Nanobody design against a RusA family endodeoxyribonuclease

The target is a RusA family crossover junction endodeoxyribonuclease from Mycobacteriales.

Target sequence: MAAFAAMAGRPIFTGAIDVTLNFVLPRPKSTPKTRTPAATKRPDLDKLERACLDALTNVVFGDDSQVISLTGYKRIAQIGETAGVHIQIEADA

Starting nanobody, numbered sequentially rather than by an antibody scheme: EVQLVESGGGLVQPGGSLRLSCAASGFTFSKYVMAWFRQAPGKEREFVAESLFSGNPHYGASVVGRFTMSRDDSKNTVYLQMNSLRAEDTAVYYCAAYQPRRGAYQEYYWGQGTLVTVSS

Co-folded model of the target and the binder:
């Protein structure tokens, strides 16, 4: 699940950028209601990051070589939270 | 010690607004994800909003479009602006903080909670 709509139509970043990706994965029905375990199953974080950067290319920035810092997290959705990816991109100078 | 202190709760009519604040201390604020949760009587605690460092907040489905979260790292404070309040928004609202990549479970620091009552 990806949430790109808010980023479409923005000026494309042309220089070095820092990217932070927070992947919120669907909450399995078997998950305890009182706590949320770490997301230690598939999909793999690095594959999620690759897919997200590919989708952002030519929408938010022109080439992923512009990314000089990439920070990614994955976690299971809290109760009441919609699964998705939350993206922060900042110019790095 | 880590402390999160909520304020701003109270009684409000349906359609009204409230702004909650959470003063944080005892940790490097910029290194924590800040969040709001709520718990209505007899229900499980549910996600309301989260701000990943300086990124745009994201919201639970039941509040999106009505609630706005912000954070002020210079004051170690997060806010929850609650608009168009409904009876089902009645709950104790909790400020929470966590660092990613912690243990087998996500470990949160929790505030004491502030009660919001929307009379219908």
């Amino acid at each position: 699940m990806a949430a790109f709509a808010a980023m479409a139509g923005r000026p494309i970043f042309t220089g070095a950028i820092d990217v932070t990706l927070n992947f919120v994965l669907p909450r399995p029905k078997s998950t305890p209601k009182t706590r949320t375990p770490a997301a230690t199953k598939r999909p793999d974080l690095d594959k999620l990051e690759r897919a997200c950067l590919d989708a952002l290319t030519n929408v938010v920035f022109g080439d992923d070589s512009q990314v000089i810092s990439l920070t990614g997290y994955k976690r299971i959705a809290q109760i009441g939270e919609t699964a998705g990816v939350h993206i922060q991109i900042e110019a790095d100078a | 010690e880590v402390q999160l202190v909520e304020s701003g709760g109270g009684l409000v009519q349906p359609g009204g607004s409230l702004r909650l604040s959470c003063a944080a201390s005892g940790f490097t604020f910029s290194k924590y994800v800040m969040a709001w949760f709520r718990q209505a009587p007899g229900k499980e605690r549910e996600f309301v909003a989260e701000s990943l460092f300086s990124g745009n907040p994201h919201y639970g489905a039941s509040v999106v479009g009505r609630f706005t979260m912000s954070r002020d790292d210079s004051k170690n404070t997060v806010y929850l602006q609650m608009n168009s309040l409904r009876a089902e928004d009645t709950a104790v609202y909790y400020c929470a903080a966590y660092q990613p990549r912690r243990g087998a479970y996500q470990e949160y620091y929790w505030g004491q909670g502030t009660l919001v009552t929307v009379s219908s």

All structures and binding effects here are computed predictions that experiments would have to confirm.

Asn56Asp + His58Tyr, in CDR2, is expected to reduce affinity sharply relative to the starting design, which is the initial reference. Binder Asn56 has no steady contact, whereas His58 hydrogen-bonds to target Glu81 and rests against target His86. The variant cannot be placed reliably, so disruption of the histidine site is only a plausible explanation.

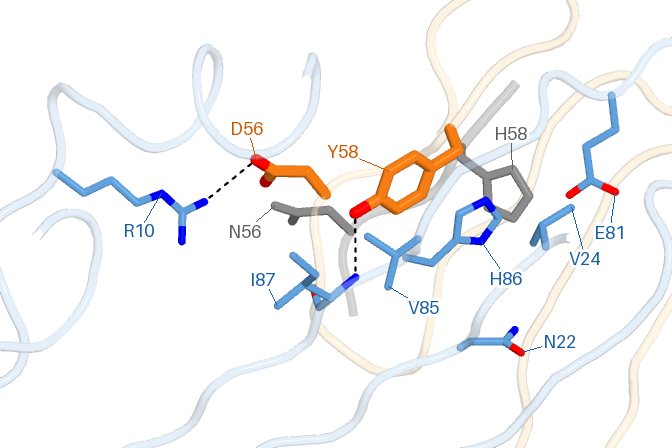
His58Tyr + Asn56Asp near target Val24, Glu81 and His86, with old side chains gray, new ones orange and target residues blue. The close-ups each come from a single predicted structure, whose polar contacts are dashed; only those that persist from model to model count as bonds in the text.

With Gly55Ala + Tyr105Lys + Tyr108Phe, computed binding goes far down. In the reference, the Gly55 backbone bonds to target Gln88, Tyr105 lies against target Arg35 and Pro37, and Tyr108 bonds to target Gln78. No dependable complex emerges, but lysine could be repelled by the arginine, and phenylalanine lacks tyrosine's hydrogen-bonding hydroxyl.

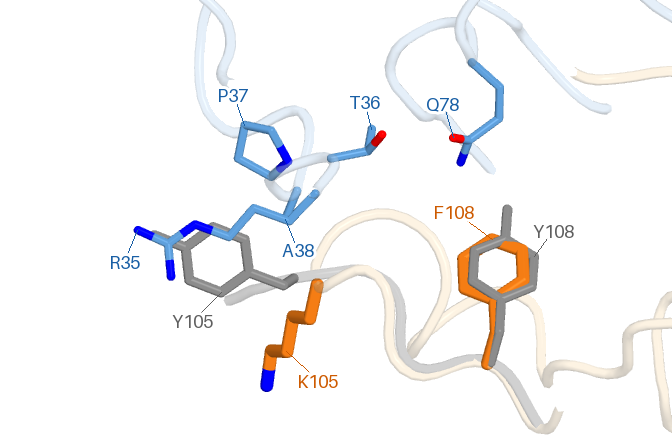
Tyr105Lys + Tyr108Phe laid onto the earlier design's pose, beside target Arg35, Pro37 and Gln78.

Arg101Trp + Tyr105Thr + Gln106Asp, in CDR3, is predicted to boost binding and becomes the reference. The backbone hydrogen bond to target Thr36 passes from binder position 106 to Thr105, which adds a second bond to that backbone. Asp106 sits loosely by target Arg35, a suitable charge partner, and Trp101 grazes target Tyr73. Binder Ala61 gains a backbone bond to target Gly80, while several contacts go, including Tyr105's bond to target Arg35 and Ala104's to target Ala38. The loop may be better seated, though no single substitution can be credited.

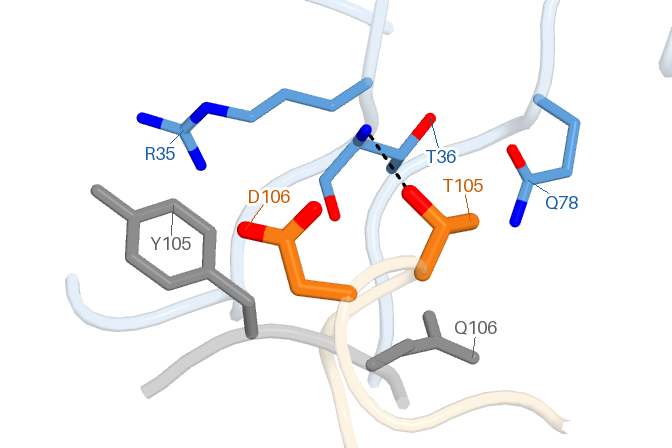
Tyr105Thr + Gln106Asp beside target Arg35, Thr36 and Gln78, with the old binder laid onto the new pose.

The Gly55Asp + Thr105Asn variant is expected to be a weaker binder. Asp55, like the glycine, only brushes target Gln88. Asn105 keeps both bonds to target Thr36 and adds one to target Gln78. However, binder Leu52, Ser54 and Ala61 lose their bonds to target Gln88, Glu90 and Gly80, respectively, suggesting a local gain at the expense of the wider fit.

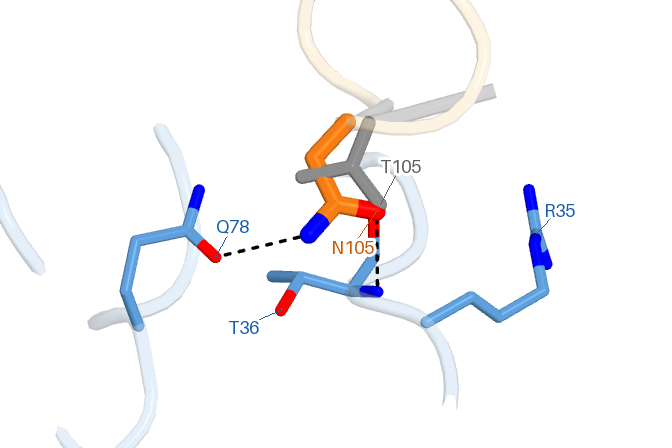
Thr105Asn among target Arg35, Thr36 and Gln78.

Leu52Pro + His58Phe + Trp101Gly is predicted to diminish binding. Pro52 gives up leucine's contact with target Asn22 and its backbone bond to target Gln88. Phe58 still meets target His86 but cannot hydrogen-bond to target Glu81, and position 101 remains peripheral. Binder Glu50 and Ser54 also lose hydrogen bonds, pointing to a loosened CDR2.

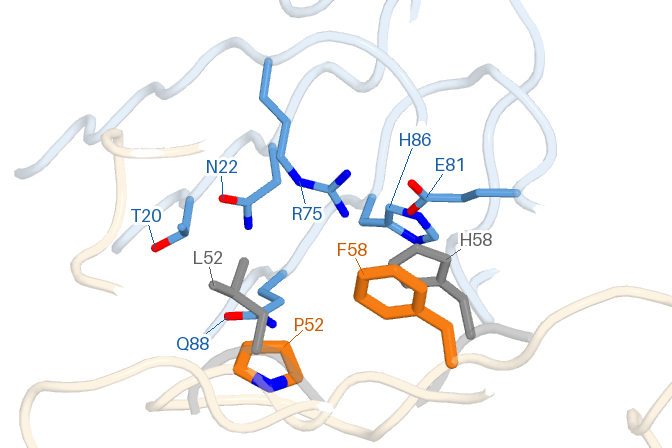
His58Phe + Leu52Pro facing target Asn22, Glu81, His86 and Gln88.

For Leu52Phe + Thr105Val, computed binding goes down. Phe52 spreads across target Thr20, Asn22 and Tyr73, and CDR2 trades bonds to target Asn22 and Glu90 for bonds to target Gln88. Val105 resembles threonine in shape and retains the backbone pairing with target Thr36, but has no hydroxyl for the second bond. Either change could be responsible.

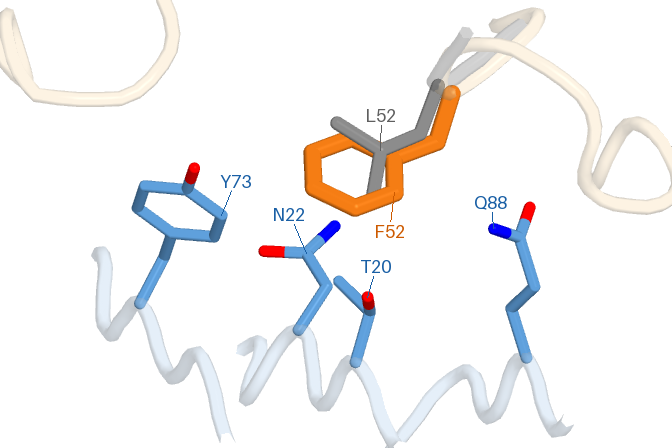
Leu52Phe near target Thr20, Asn22, Tyr73 and Gln88.

Phe53Tyr + Asp106Thr is expected to reduce affinity greatly. Binder Phe53 and Asp106 make only light contact with target Tyr73 and Arg35, respectively, and the variant's placement is uncertain. Removing a negative charge near the arginine may matter, but the contacts do not explain so large an effect.

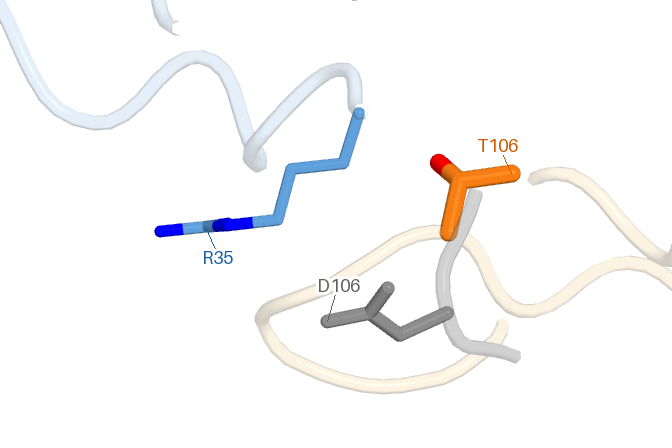
Asp106Thr laid onto the earlier design's pose, next to target Arg35.

Leu52His + Ala104Gln leaves computed binding about level, and the reference stays. His52 hydrogen-bonds to target Asn22 as binder Glu50 loses its own bond to that residue, which may be an even exchange. Gln104 retains alanine's contact with target Pro37 and extends to target Ala38, with no evident net benefit.

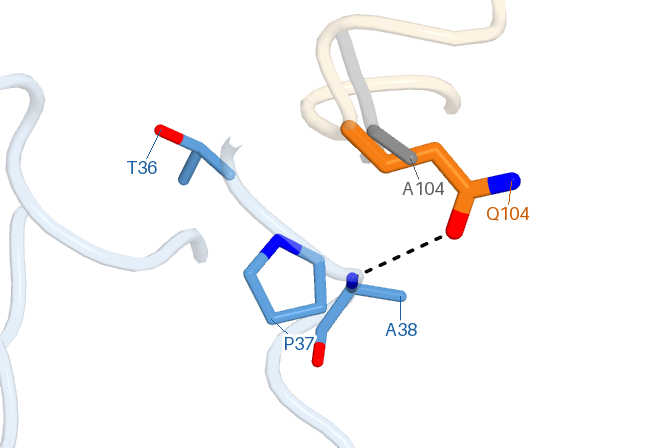
Ala104Gln alongside target Thr36, Pro37 and Ala38.

His58Phe + Trp101Arg + Thr105Asp is expected to give a much weaker binder. It replaces the side chains that bond to target Glu81 and the target Thr36 backbone, and restores an arginine that had no steady contact at the start. Losing those bonds is a reasonable suspicion, but the modelled complex is too uncertain to confirm it.

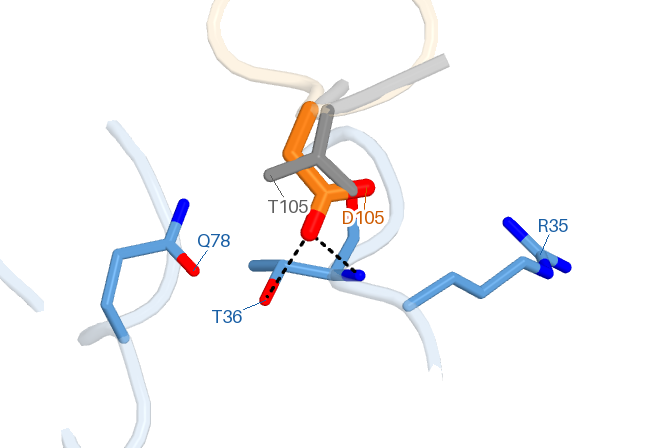
Thr105Asp near target Arg35, Thr36 and Gln78.

With Glu50Thr + Gly55Asn + Tyr98Val, computed binding drops steeply. In the reference, target Arg75 takes a salt bridge from binder Glu50 and a hydrogen bond from Tyr98, while Gly55 makes little contact. The variant has no trustworthy binding geometry, but threonine and valine are uncharged and probably too short to hold the arginine.

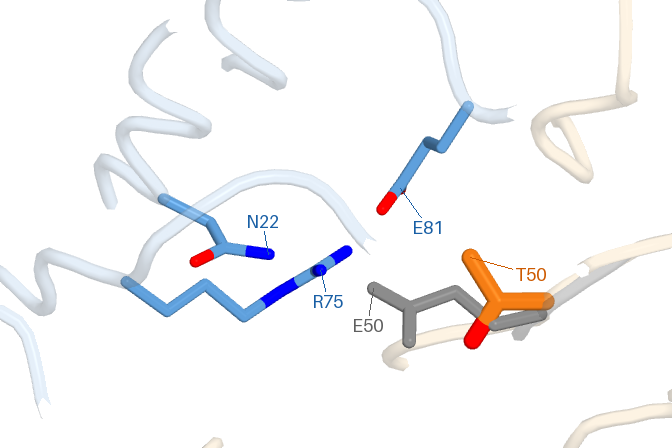
Glu50Thr facing target Asn22, Arg75 and Glu81.

Gly55Ala + Asp106Glu is expected to leave affinity essentially unchanged and is not carried forward. Ala55 settles against target Gln88, which gains bonds from binder positions 54 and 55 but loses the one from Leu52. The longer Glu106 forms a salt bridge with target Arg35. Either acid seems acceptable here, and extra contacts need not raise predicted affinity.

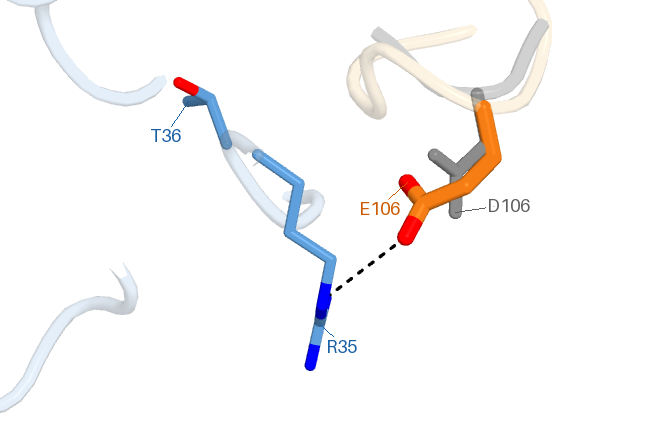
Asp106Glu beside target Arg35 and Thr36.

Leu52Phe + Tyr98Val + Gly103Gln is predicted to diminish binding severely. Phe52 preserves leucine's contacts, and Gln103 lies against target Ala38 and Arg75 while bonding to the target Lys74 backbone. Val98, however, loses tyrosine's bond to target Arg75, and binder Ala61 releases target Gly80. These losses appear to outweigh the additions.

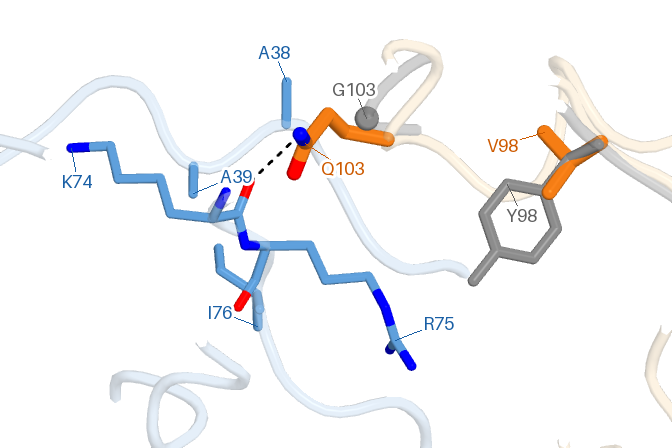
Gly103Gln + Tyr98Val around target Ala38, Lys74 and Arg75.

The Glu50Met + Ser54Gly + Gly55Pro variant is expected to be a far weaker binder. Met50 touches target Arg75 but offers neither the salt bridge nor the bond to target Asn22. Gly54 exchanges serine's bond to target Glu90 for a backbone bond to target Gln88, and Pro55 has no lasting contact. Nonpolar packing seems a poor replacement for charge pairing, although proline may also distort CDR2.

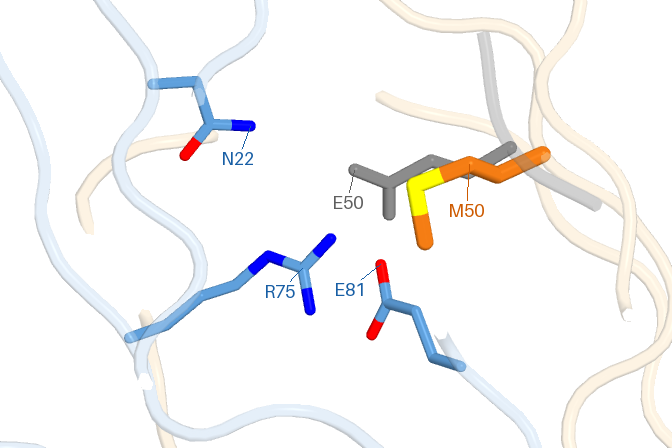
Glu50Met among target Asn22, Arg75 and Glu81.

Tyr98Phe + Trp101Phe + Tyr108Asn sends computed binding far down. Phe98 lacks the hydroxyl for bonding to target Arg75, and Asn108 may be too short to reach target Gln78 as tyrosine does. Trp101 has little contact to lose. These are inferences from the reference, because the variant cannot be positioned with confidence.

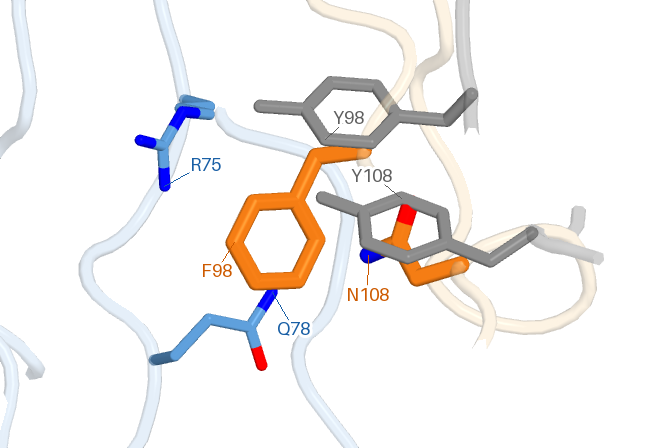
Tyr98Phe + Tyr108Asn near target Arg75 and Gln78.

Ser54His + Gly103Tyr + Thr105Met is expected to reduce affinity by a wide margin. Tyr103 gains packing against target Ala38 and Arg75, but His54 loses the bond to target Glu90 and Met105 loses both bonds to target Thr36. Framework contacts from Phe47 to target Gln78 and Ala61 to target Gly80 also disappear, suggesting that the added bulk shifts the binder.

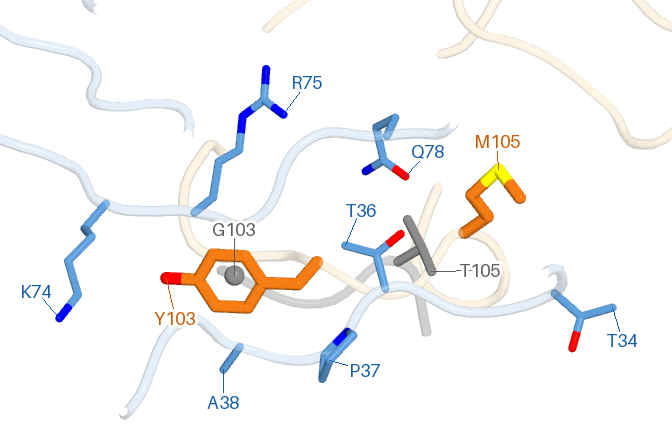
Gly103Tyr + Thr105Met beside target Thr36, Ala38, Arg75 and Gln78.

Gly103Ser + Ala104Gly is expected to enhance affinity and becomes the reference. Ser103 rests against target Arg75, which glycine only skimmed, while Gly104 trades alanine's packing against target Pro37 for light contact along target residues 36 to 38. Moving the flexible glycine along by one position may let a small side chain reach the arginine without straining the loop.

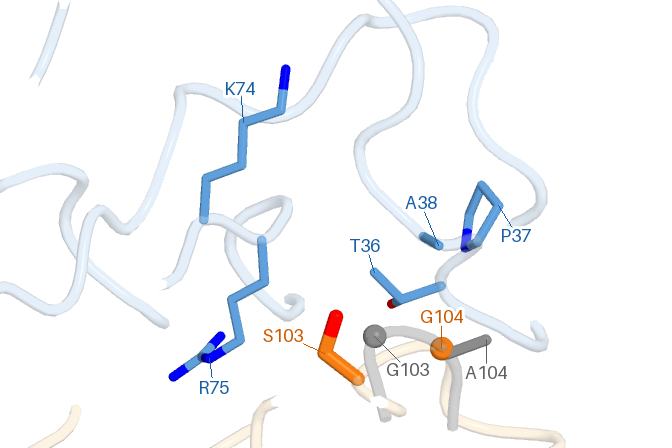
Gly103Ser + Ala104Gly near target Thr36, Pro37, Ala38 and Arg75.

With Gly55Thr + Pro100Gln, computed binding goes down. Thr55 makes fuller contact with target Gln88, and Gln100 meets target Tyr73 as proline does. Binder Glu50 loses its bond to target Asn22. That loss, or the removal of proline's rigidity, may contribute, but the contacts give no clear cause.

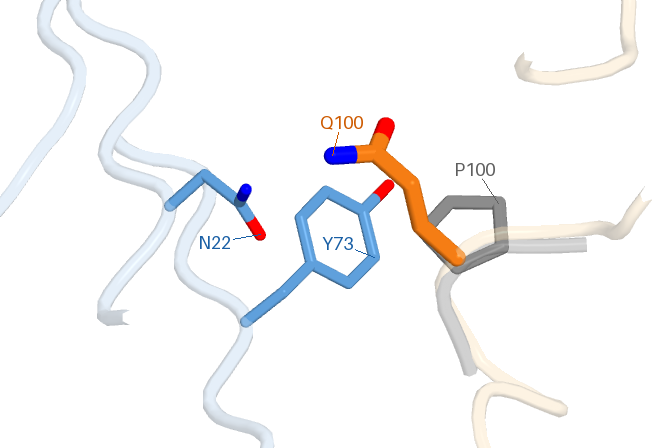
Pro100Gln with target Asn22 and Tyr73.

Gly104Ala + Thr105Tyr, which restores two starting residues, is predicted to diminish binding greatly. Ala104 makes only glancing contacts, and Tyr105 bonds to target Gln78 in place of threonine's two bonds to target Thr36. Binder Ser103, Phe47 and Ala61 lose contacts with target Arg75, Gln78 and Gly80, respectively. The larger pair probably cannot fit this seating of the loop.

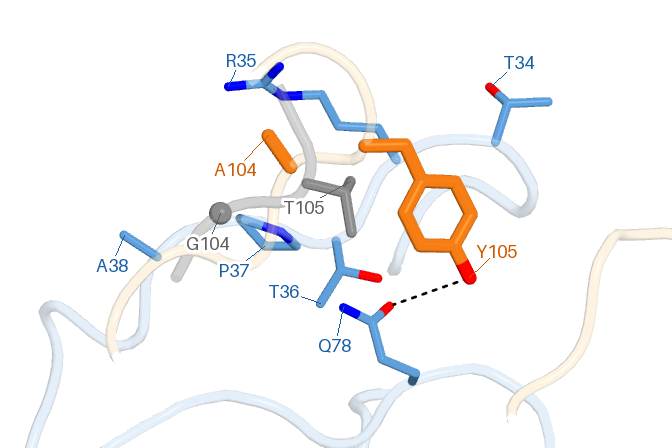
Thr105Tyr + Gly104Ala alongside target Arg35, Thr36, Pro37 and Gln78.

His58Phe + Asp106Asn is expected to make a much weaker binder. In the current reference, Asp106 forms a salt bridge with target Arg35 and His58 bonds to target Glu81. The replacements are broadly similar in shape but lack the charge and the hydrogen-bonding ring, respectively. That may explain the result, although no reliable structure is available to check it.

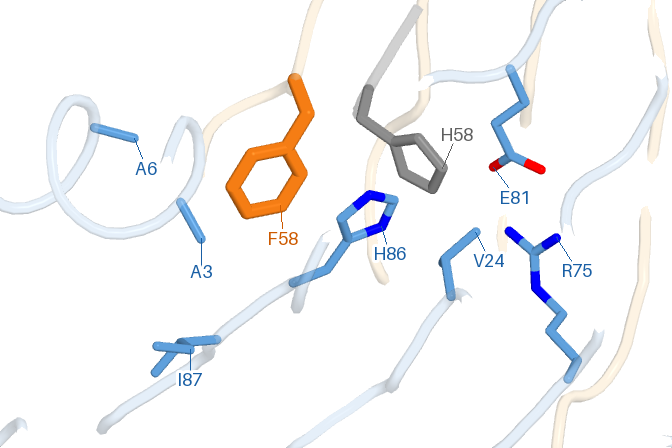
His58Phe near target Val24, Glu81 and His86.

The best design overall carries Arg101Trp + Gly103Ser + Ala104Gly + Tyr105Thr + Gln106Asp. Its interface is modelled with confidence, and it is expected to be a far stronger binder than the start.

Final sequence: EVQLVESGGGLVQPGGSLRLSCAASGFTFSKYVMAWFRQAPGKEREFVAESLFSGNPHYGASVVGRFTMSRDDSKNTVYLQMNSLRAEDTAVYYCAAYQPWRSGTDEYYWGQGTLVTVSS

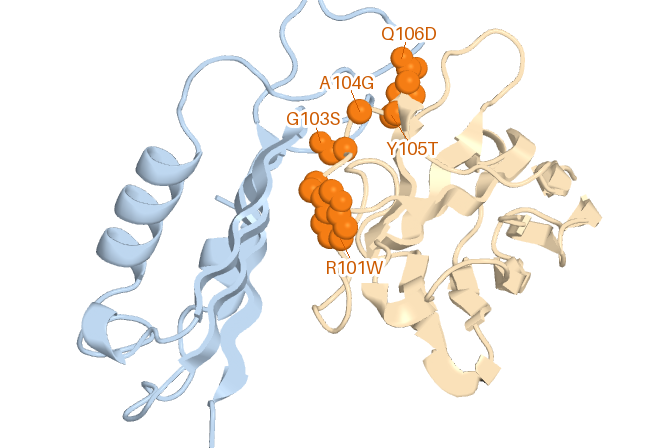
The whole final complex, with the target pale blue, the binder pale orange and side chains that differ from the start as orange spheres.

The predictions favor a binder that surrounds target Arg75 with an acid at position 50, a tyrosine at 98 and a small serine at 103. They also favor His58, which both bonds to target Glu81 and lies against target His86, along with Pro100 against target Tyr73 and Tyr108 bonded to target Gln78. Leucine, or apparently histidine, suits position 52 beside target Asn22. Framework residues Phe37, Glu44, Glu46, Phe47 and Ala61, none of them varied, hold the target loop from Gln78 to Glu81 through packing and backbone bonds.

Along target Arg35 to Ala38, the preferred binder segment is compact: glycine at 104, threonine at 105 bonding twice to the target backbone, and aspartate or glutamate at 106. The predictions argue against bulk at 103 or 105, proline at 52 or 55, neutralizing 50 or 106, and replacing His58 or Tyr98. Because every variant combines substitutions, these position-level preferences remain inferences. Across the variants, new local contacts do not raise computed binding when they cost the polar bonds to target Arg75 or the target Thr36 backbone.